Designing a nanobody against TsaE

The target is the tRNA threonylcarbamoyladenosine biosynthesis protein TsaE from an Elusimicrobiota bacterium; the sequence used may be a single domain of it.

Target sequence: MNTFKTSSPDETIDVAKDFAKKLCAGDFILLNGDIGCGKTTFLRGILEYLGSKKRVISSSFVLMRIYETKSFNIVHLDLYRTSGEFNYLELLEYADDRTVVAIEWPYDVSKYIRFKPYVIDIKLLKNDERRIVIKKYG

The binder is a nanobody, and residues in both proteins are numbered sequentially along the chain as shown.

Starting nanobody sequence, the first parent sequence: EVQLVESGGGLVQAGGSLRLFCAASGFSVSSYDMAWLRQAPGKRREWVALIADDGTLFYADSVKDRFTISRDNAKNTVSLQMNSLKPEDTAIYFCARVRGERPDLWGQGTQVTVSS

Predicted complex (target, then binder):
């Protein structure tokens, strides 16, 4: 089962914590969904499971945050304000075998990722519910 | 066996040009993403340019419009044309084969030194 329905931020965090158990260094996570759908909440769940030392901050036109965890570093990119104009080689600077890269608003970046990312689609439903779909692409 | 060999580096005056070459053995350059990276003294290695297996080109912002990456499938080589060179371009330049968004094969590097 890779589809989940949640009714609260705590439920979304629980889904994200279970997902985080599968993460390995070098993984990519593509976070899709409209503004306010729960992408930041989902990321917070990942970081809480891994024991992150930095607070999650939702943000500006290009935000990069680096979180140290016991297992690997997490680099969080929010590409919303780039409108898809982010330089792909800058992404590669952070894609090493000790880092998980999580990308909000990936636009066309997925076309250039040659290994199989996790793709997480979050959709806001009625009554403040969310549908979360988690796929390992390819 | 499988290797990459860089050449073409040297000393050049600011504003000048150099062309780097990378010869591949044991595999076809047309079958992989190929890249140039560089490492200046005391700095970490950084991406300079990449040519994807489908021919799409990517450049670091610092070299855009000055550098051109190209591939010659018949000679099994990758080249980097470097124009309008600046002292901050001084580095060891490495050719790399890229798999899974990471280099999995490196050359030995070729030194480029740009004097004022």
């Amino acid at each position: 089962m890779n589809t989940f329905k949640t009714s609260s931020p705590d439920e979304t965090i629980d889904v994200a914590k279970d997902f985080a158990k599968k993460l390995c260094a070098g993984d990519f996570i593509l976070l899709n969904g409209d503004i306010g759908c729960g992408k930041t909440t989902f990321l917070r769940g990942i970081l809480e499971y891994l024991g992150s030392k930095k607070r999650v901050i939702s943000s500006s036109f290009v935000l990069m945050r680096i979180y140290e965890t016991k297992s690997f570093n997490i680099v969080h990119l929010d590409l919303y304000r780039t409108s898809g104009e982010f330089n792909y080689l800058e992404l590669l600077e952070y894609a090493d075998d000790r880092t998980v890269v999580a990308i909000e608003w990936p636009y066309d970046v997925s076309k250039y990722i040659r290994f199989k990312p996790y793709v997480i689609d979050i959709k806001l439903l009625k009554n403040d519910e969310r549908r979360i779909v988690i796929k390992k692409y390819g | 066996e499988v290797q990459l060999v860089e050449s073409g580096g040297g000393l050049v005056q600011a504003g000048g040009s150099l062309r780097l070459f990378c010869a591949a053995s044991g595999f076809s350059v047309s079958s992989y993403d190929m890249a140039w990276l560089r490492q200046a003294p005391g700095k970490r290695r950084e991406w300079v340019a990449l040519i994807a297996d489908d021919g799409t080109l990517f450049y670091a912002d610092s070299v855009k419009d000055r550098f051109t990456i190209s591939r010659d499938n018949a000679k099994n080589t990758v080249s980097l044309q470097m124009n309008s060179l600046k002292p901050e371009d001084t580095a060891i330049y490495f050719c790399a084969r890229v798999r899974g968004e990471r280099p999995d094969l490196w050359g030995q590097g070729t030194q480029v030194t740009v004097s004022s």

Every structure and every ranking of binding described here is computed, and no experiment stands behind any of them.

The first mutant carries E101W + R102K, two neighbouring replacements in CDR3, and its predicted binding is essentially unchanged. In the parent sequence, E101 hydrogen-bonds to the target's Y88 and to the backbone of R114 and F115, while R102 lies against the acidic pair D96 and D97. W101 gives up those polar contacts and packs instead on F28, L91, L92, A95, D96 and V101. K102 keeps a positive charge beside D96 and hydrogen-bonds to the backbone of L92 and A95. A plausible reading is that new nonpolar contact offsets the lost hydrogen bonds. The parent sequence stays as it was.

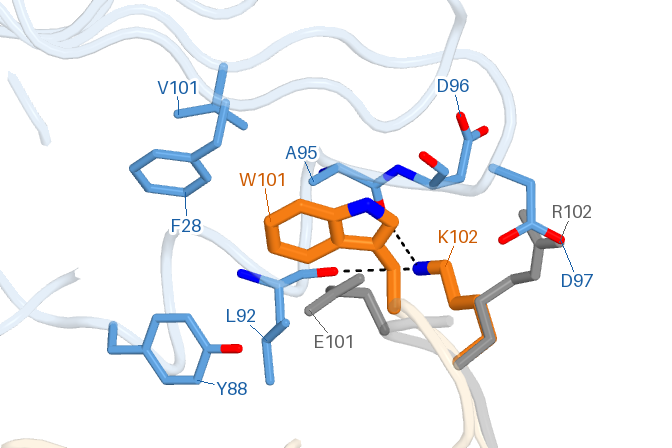
Close-up of E101W + R102K, with the old side chains in gray, the new ones in orange and target residues including F28, L92, D96 and V101 in blue; the old binder is laid onto the new pose. Each close-up shows one of several predicted models, with close polar atoms joined by dashes; the text goes by what most predictions agree on, which may be fewer bonds.

The same two positions change again in E101Q + R102V, and this time predicted binding is weaker. Q101 touches only Y88 and F115 on the target, and V102 rests on A95 and D96 without any charge to offer the acidic loop. The nanobody also shifts in the model: its framework residues L37 and R44 gain contacts with L92 and Y94, but D33 loses its salt bridge with R114, and F58 loses its packing on Y88 and Y112. With so much moving at once, the loss can't be assigned to either replacement. The parent sequence is kept.

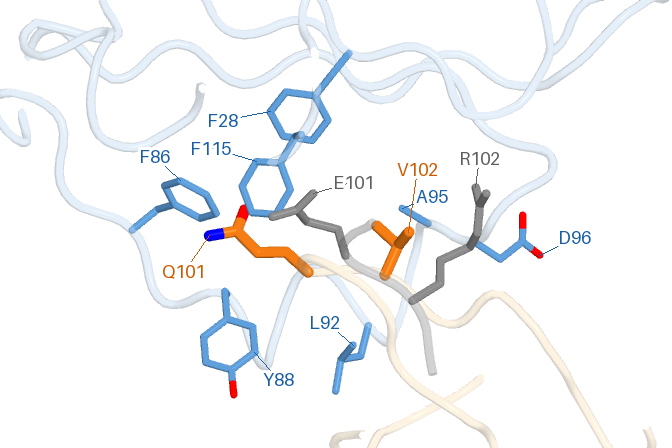
Close-up of E101Q + R102V, with target residues including Y88, L92, A95, D96 and F115.

F58W + Y59S moves to the end of CDR2, and the modelled interface deteriorates sharply. In the parent sequence, F58 packs on Y88, L89 and Y112 of the target, and the backbone of Y59 hydrogen-bonds to N87. For the mutant, the model settles on no reliable placement, so there are no new contacts to interpret. Tryptophan is larger than phenylalanine and may not fit the space F58 occupies, but Y59S changes alongside it and could share the blame. The parent sequence carries on unchanged.

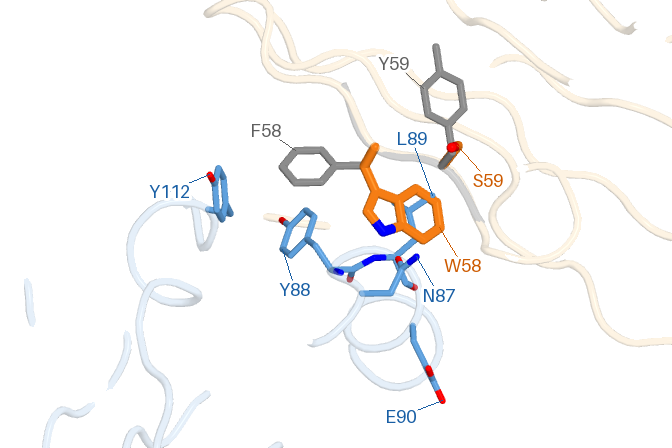
Close-up of F58W + Y59S, laid onto the earlier design's pose, with target residues N87, Y88, L89, E90 and Y112.

D33E, a single replacement in CDR1, leaves predicted binding about where it was. D33 forms a salt bridge with the target's R114. Glutamate has the same charge on a longer side chain, yet in the model E33 no longer makes that salt bridge and only grazes Y88 and Y112. Since the ranking hardly moves, the salt bridge at this position probably contributes little to the prediction. The parent sequence remains in place.

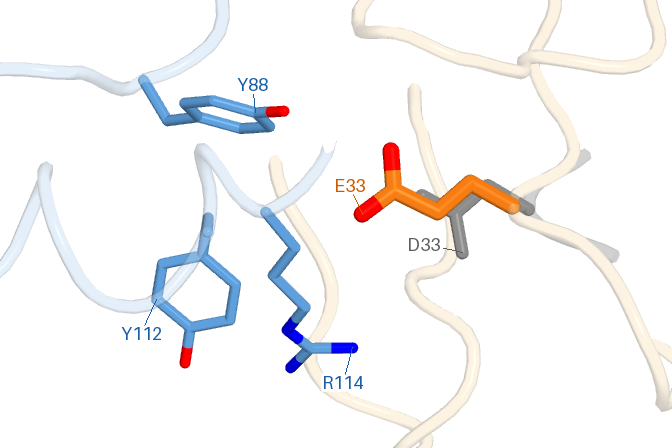
Close-up of D33E, with target residues Y88, Y112 and R114.

D33Y replaces the same acid with an aromatic residue, and it is predicted to strengthen binding. The salt bridge is gone, but Y33 packs on Y88, Y112 and R114, and its side chain hydrogen-bonds to R114 and to the backbone of Y112. CDR2 draws closer as well: L50 now packs on Y88, A52 packs on Y112, and T56 hydrogen-bonds to Y112. One contact is lost, the hydrogen bond from D61 to N87. The likely reason for the gain is that a broad aromatic ring suits a surface lined with two tyrosines better than a small charged group does. D33Y is carried forward, and the sequence containing it becomes the parent sequence.

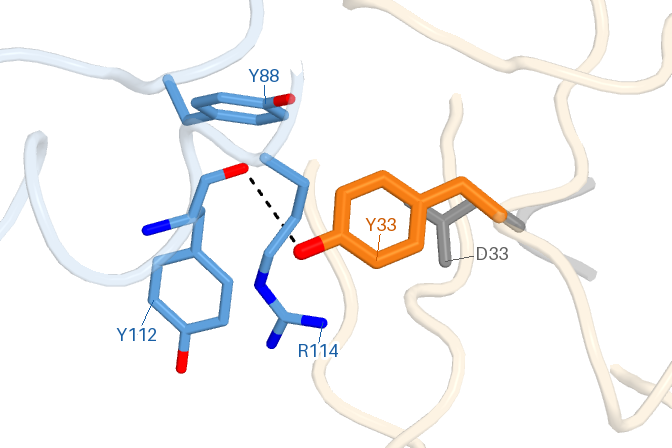
Close-up of D33Y, with target residues Y88, Y112 and R114.

Y33W + T56L is the next mutant, and its predicted binding is weaker. W33 still packs on Y88, Y112 and R114 but makes neither of the hydrogen bonds that Y33 made. L56 still packs on Y112 but can't replace the hydrogen bond from T56. A52 also loses its contact with Y112, and D61, though it regains its hydrogen bond to N87, now sits near E90, another negative charge. The contacts don't show which replacement matters more. The parent sequence, with Y33 and T56, stands.

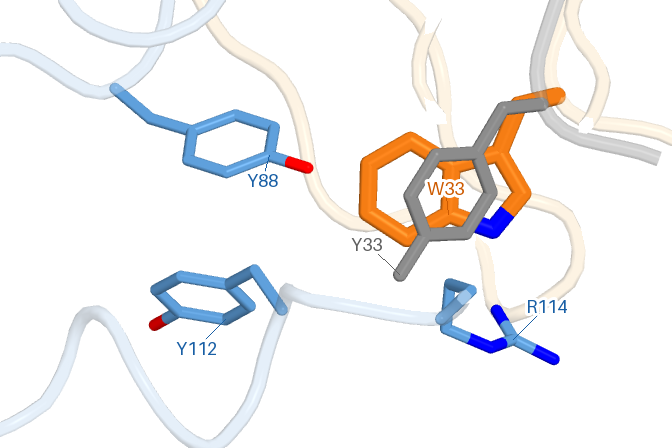
Close-up of Y33W, with target residues Y88, Y112 and R114.

T56R + R102L pairs a CDR2 position with one in CDR3, and predicted binding is far weaker. The parent sequence has T56 against Y112 and R102 against D96 and D97. The mutant has no dependable modelled pose, so its own contacts can't be read. Leucine at 102 removes a positive charge facing two aspartates, which may well hurt, but the large charged side chain at 56 is an equally possible cause. Neither replacement is kept.

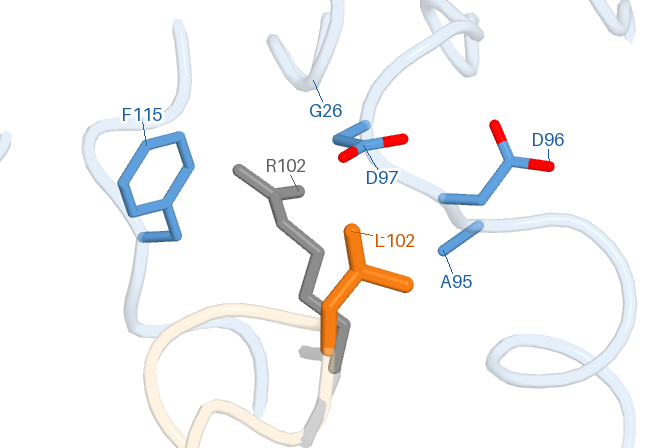
Close-up of R102L, laid onto the earlier design's pose, with target residues G26, A95, D96, D97 and F115.

R102T tests position 102 alone, and it is predicted to weaken binding. The parent's R102 packs on D96 and D97, whereas T102 has only a marginal contact with A95. Threonine is shorter and uncharged, so the probable cost is the loss of both reach and positive charge next to the acidic loop. That fits the earlier mutants, in which lysine at 102 came with no loss and valine and leucine came with weaker predictions, though each of those had a partner. The parent sequence retains R102.

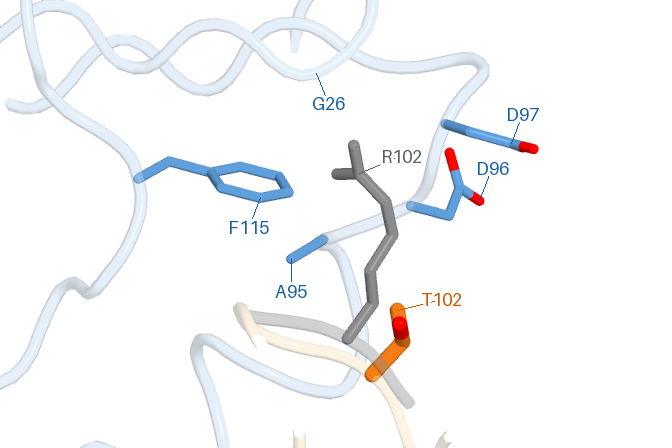
Close-up of R102T, with target residues G26, A95, D96, D97 and F115.

With G100A + E101P, two adjacent replacements in CDR3, the modelled interface deteriorates badly. In the current parent sequence, E101 packs on F28, Y88, L92 and I113 and hydrogen-bonds to Y88 and to the backbone of R114 and F115. P101 retains contact with F28, adds A95 and makes none of those hydrogen bonds. The damage extends to Y33, A52 and T56, each of which loses a contact with Y112. Proline stiffens a loop and has no polar side chain, so it is a reasonable suspect, but G100A can't be cleared. The parent sequence is unaltered.

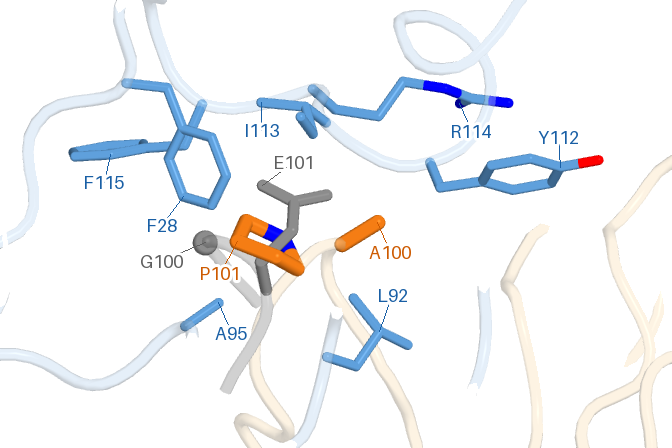
Close-up of G100A + E101P, with target residues including F28, L92, A95, Y112, R114 and F115.

L50N + F58K puts polar side chains at two greasy CDR2 positions, and predicted binding drops steeply. L50 packs on Y88 and L89 of the target, and F58 packs on those two and on Y112. No trustworthy pose emerges for the mutant. The inference is that this nonpolar patch offers little to an amide or a positive charge, although the pair doesn't reveal how the harm divides. Both original residues stay.

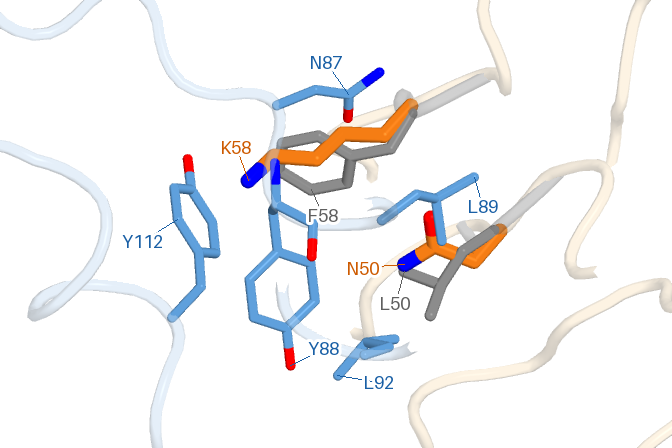
Close-up of L50N + F58K, laid onto the earlier design's pose, with target residues N87, Y88, L89, L92 and Y112.

T56Q changes one CDR2 residue, and predicted binding is weaker. T56 both packs on and hydrogen-bonds to the target's Y112. Q56 does neither and only brushes R114. D61 recovers its hydrogen bond to N87, which evidently doesn't make up the difference. The longer side chain seems to give up a compact contact without gaining an equal one. The parent sequence goes on with T56.

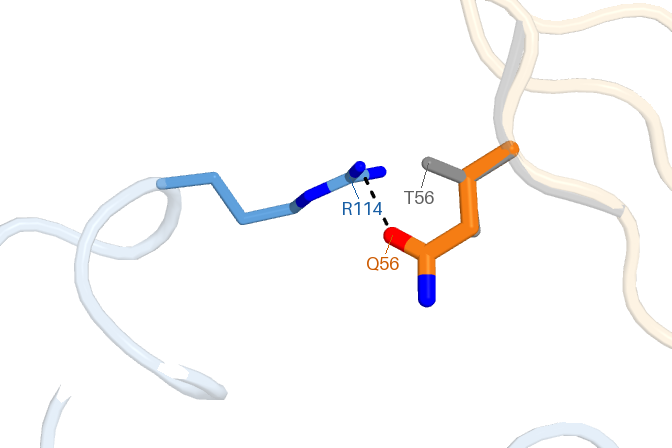
Close-up of T56Q, the old binder laid onto the new pose, with target residue R114.

F58Y + Y59F looks mild, since it adds a hydroxyl at 58 and removes one at 59, yet its predicted binding is far weaker. Again the model gives no pose firm enough to interpret. The parent's F58 sits against Y88, L89 and Y112, where an added polar hydroxyl may be unwelcome. Y59 hydrogen-bonds to N87 through its backbone, so losing its side-chain hydroxyl doesn't directly remove that bond. The two effects remain unseparated, and the parent sequence is retained.

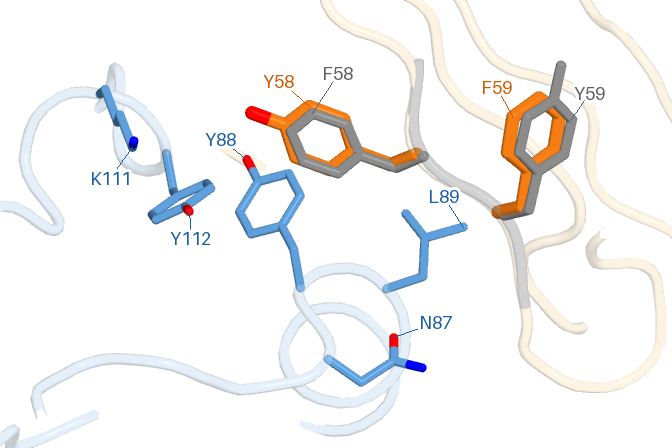
Close-up of F58Y + Y59F, with target residues N87, Y88, L89, K111 and Y112.

T56A trims the threonine to a methyl group, and predicted binding barely changes. A56 loses the hydrogen bond to Y112 but still packs on it, and R102 gains a hydrogen bond to the backbone of D96. Set beside T56Q, this suggests that keeping a small side chain against Y112 matters more at this position than the hydrogen bond. With no gain, T56 remains in the parent sequence.

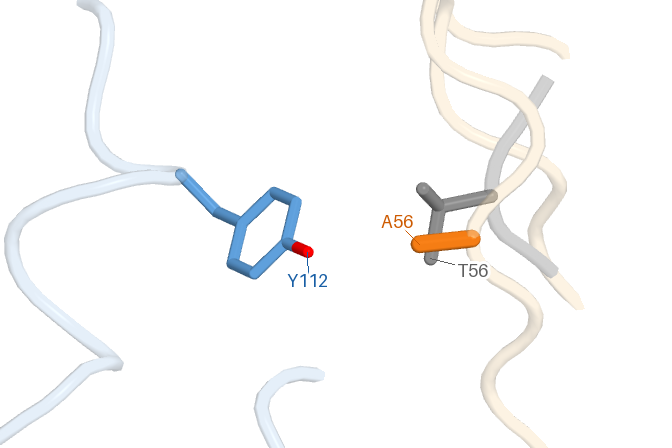
Close-up of T56A, with target residue Y112.

L50S + F58D returns to the two greasy positions in CDR2, and the modelled interface is much worse. The parent's leucine and phenylalanine cover Y88, L89 and, in the case of F58, Y112. Serine is small and polar, aspartate is charged, and neither can replace that nonpolar surface, which is the likely reason the model finds no convincing placement. As with L50N + F58K, the two contributions can't be told apart. The parent sequence is untouched.

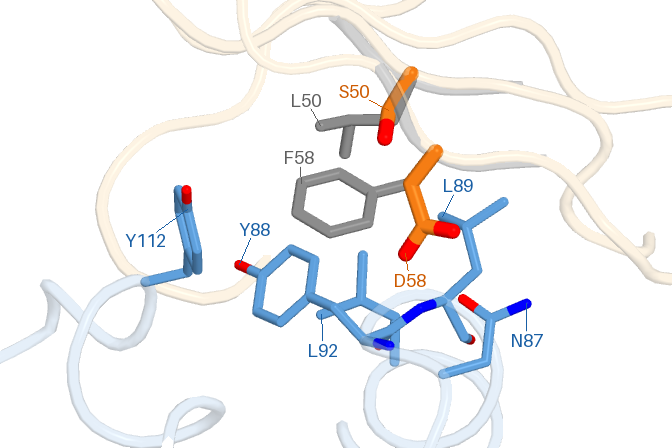
Close-up of L50S + F58D, laid onto the earlier design's pose, with target residues N87, Y88, L89, L92 and Y112.

D54E + G100S makes one small replacement in CDR2 and another in CDR3, and predicted binding holds level. D54 has only slight contact with Y112, and so does E54. S100 packs on F115, where G100 merely skimmed it, and E101 now also packs on R114. These additions at the edge of the interface bring no visible benefit, and the contacts don't say why. Neither replacement is adopted.

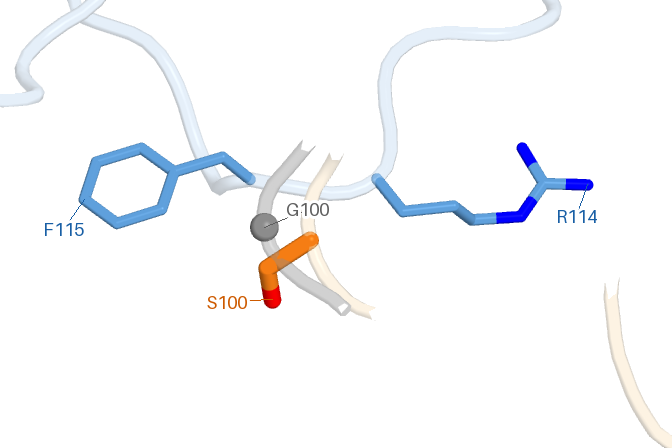
Close-up of G100S, with target residues R114 and F115.

L50R stands alone, and it is predicted to weaken binding greatly. L50 packs on Y88 and L89, and once arginine takes its place the model has no secure pose to offer. A long, charged side chain is probably a poor match for a site that leucine fills with nonpolar contact. Because nothing else changes, the loss belongs to this replacement, and it shows that position 50 is sensitive in its own right. L50 stays in the parent sequence.

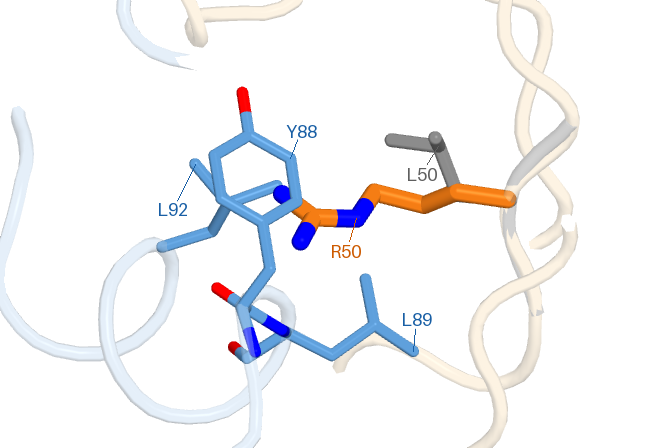
Close-up of L50R, laid onto the earlier design's pose, with target residues Y88, L89 and L92.

F58W + G100P brings tryptophan back to position 58 with a proline in CDR3, and predicted binding is far weaker. Here the pose can be read, and W58 packs on the same three target residues as F58: Y88, L89 and Y112. The visible losses lie elsewhere, in contacts that Y33, A52 and T56 make with Y112, while D61 comes near the like-charged E90. Proline's rigidity in the loop may be part of the cause, but tryptophan isn't exonerated by keeping its contacts. The parent sequence persists.

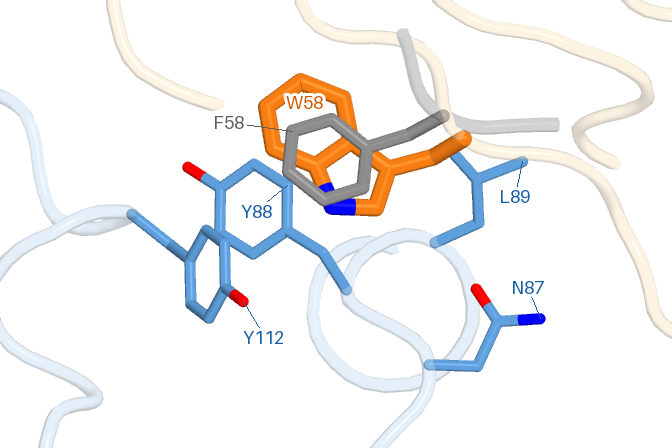
Close-up of F58W + G100P at position 58, with target residues N87, Y88, L89 and Y112.

Y33F + E101F places phenylalanine in both CDR1 and CDR3, and predicted binding is stronger. F33 packs on Y112 and R114, without the contact with Y88 or the hydrogen bonds of Y33. F101 gives up the side-chain hydrogen bonds of E101 but packs on F28, Y88, L91, Y112 and I113, and its backbone pairs with that of L92. The nanobody shifts in the model: L37 reaches L92, R44 packs on Y94, and R45 hydrogen-bonds to the backbone of L92, while L50, A52 and T56 lose contacts with Y88 or Y112. The wider nonpolar contact at 101 is a likely contributor, but the two replacements arrive together and share the credit. Both are carried forward.

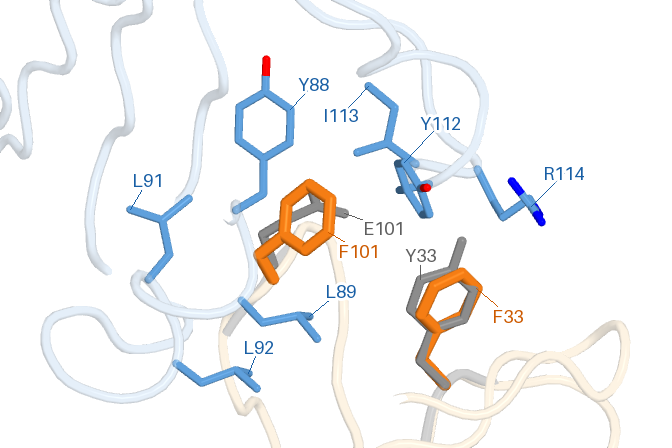
Close-up of Y33F + E101F, the old binder laid onto the new pose, with target residues including Y88, L91, L92, Y112, I113 and R114.

This last mutant is the best design overall. It differs from the starting nanobody by D33F + E101F, its predicted binding is far stronger than the start's, and confidence in its modelled interface is moderate.

Final nanobody sequence: EVQLVESGGGLVQAGGSLRLFCAASGFSVSSYFMAWLRQAPGKRREWVALIADDGTLFYADSVKDRFTISRDNAKNTVSLQMNSLKPEDTAIYFCARVRGFRPDLWGQGTQVTVSS

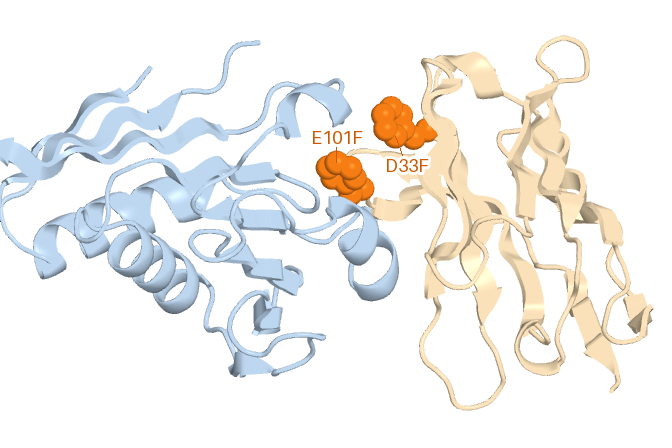
The whole final complex, with the target in pale blue, the binder in pale orange and the side chains that differ from the start shown as orange spheres.

Taken together, the predictions favor a binder that covers the target's Y88–Y94 helix, Y112 and the neighbouring F28 and I113 with nonpolar and aromatic side chains. At position 33 they favor an aromatic residue over an acid: tyrosine helps by itself, and phenylalanine does well alongside E101F. At 101, phenylalanine belongs to the best design, though its own share is unproven. Glutamate is workable there, and proline is best avoided, with the caution that it was tried only beside G100A.

Position 58 favors phenylalanine. Tryptophan, tyrosine, lysine and aspartate all accompany large predicted losses, but always with a second replacement. Position 50 favors leucine, and arginine alone is enough to spoil the prediction. At 56, a small residue such as threonine or alanine is preferred to glutamine.

The target's acidic loop at D96 and D97 calls for a positive charge at 102. Arginine is the safest choice, lysine appears tolerable, and threonine weakens the prediction unaided. In the final model, R102 also hydrogen-bonds to the backbone of G26 and T99, and framework residues R44, R45 and W47 add support around L92, E93 and Y94. What the predictions advise against, then, is polar or charged side chains at the greasy CDR2 positions, loss of the positive charge at 102, and proline in the middle of CDR3, where both attempts fare badly but neither isolates it.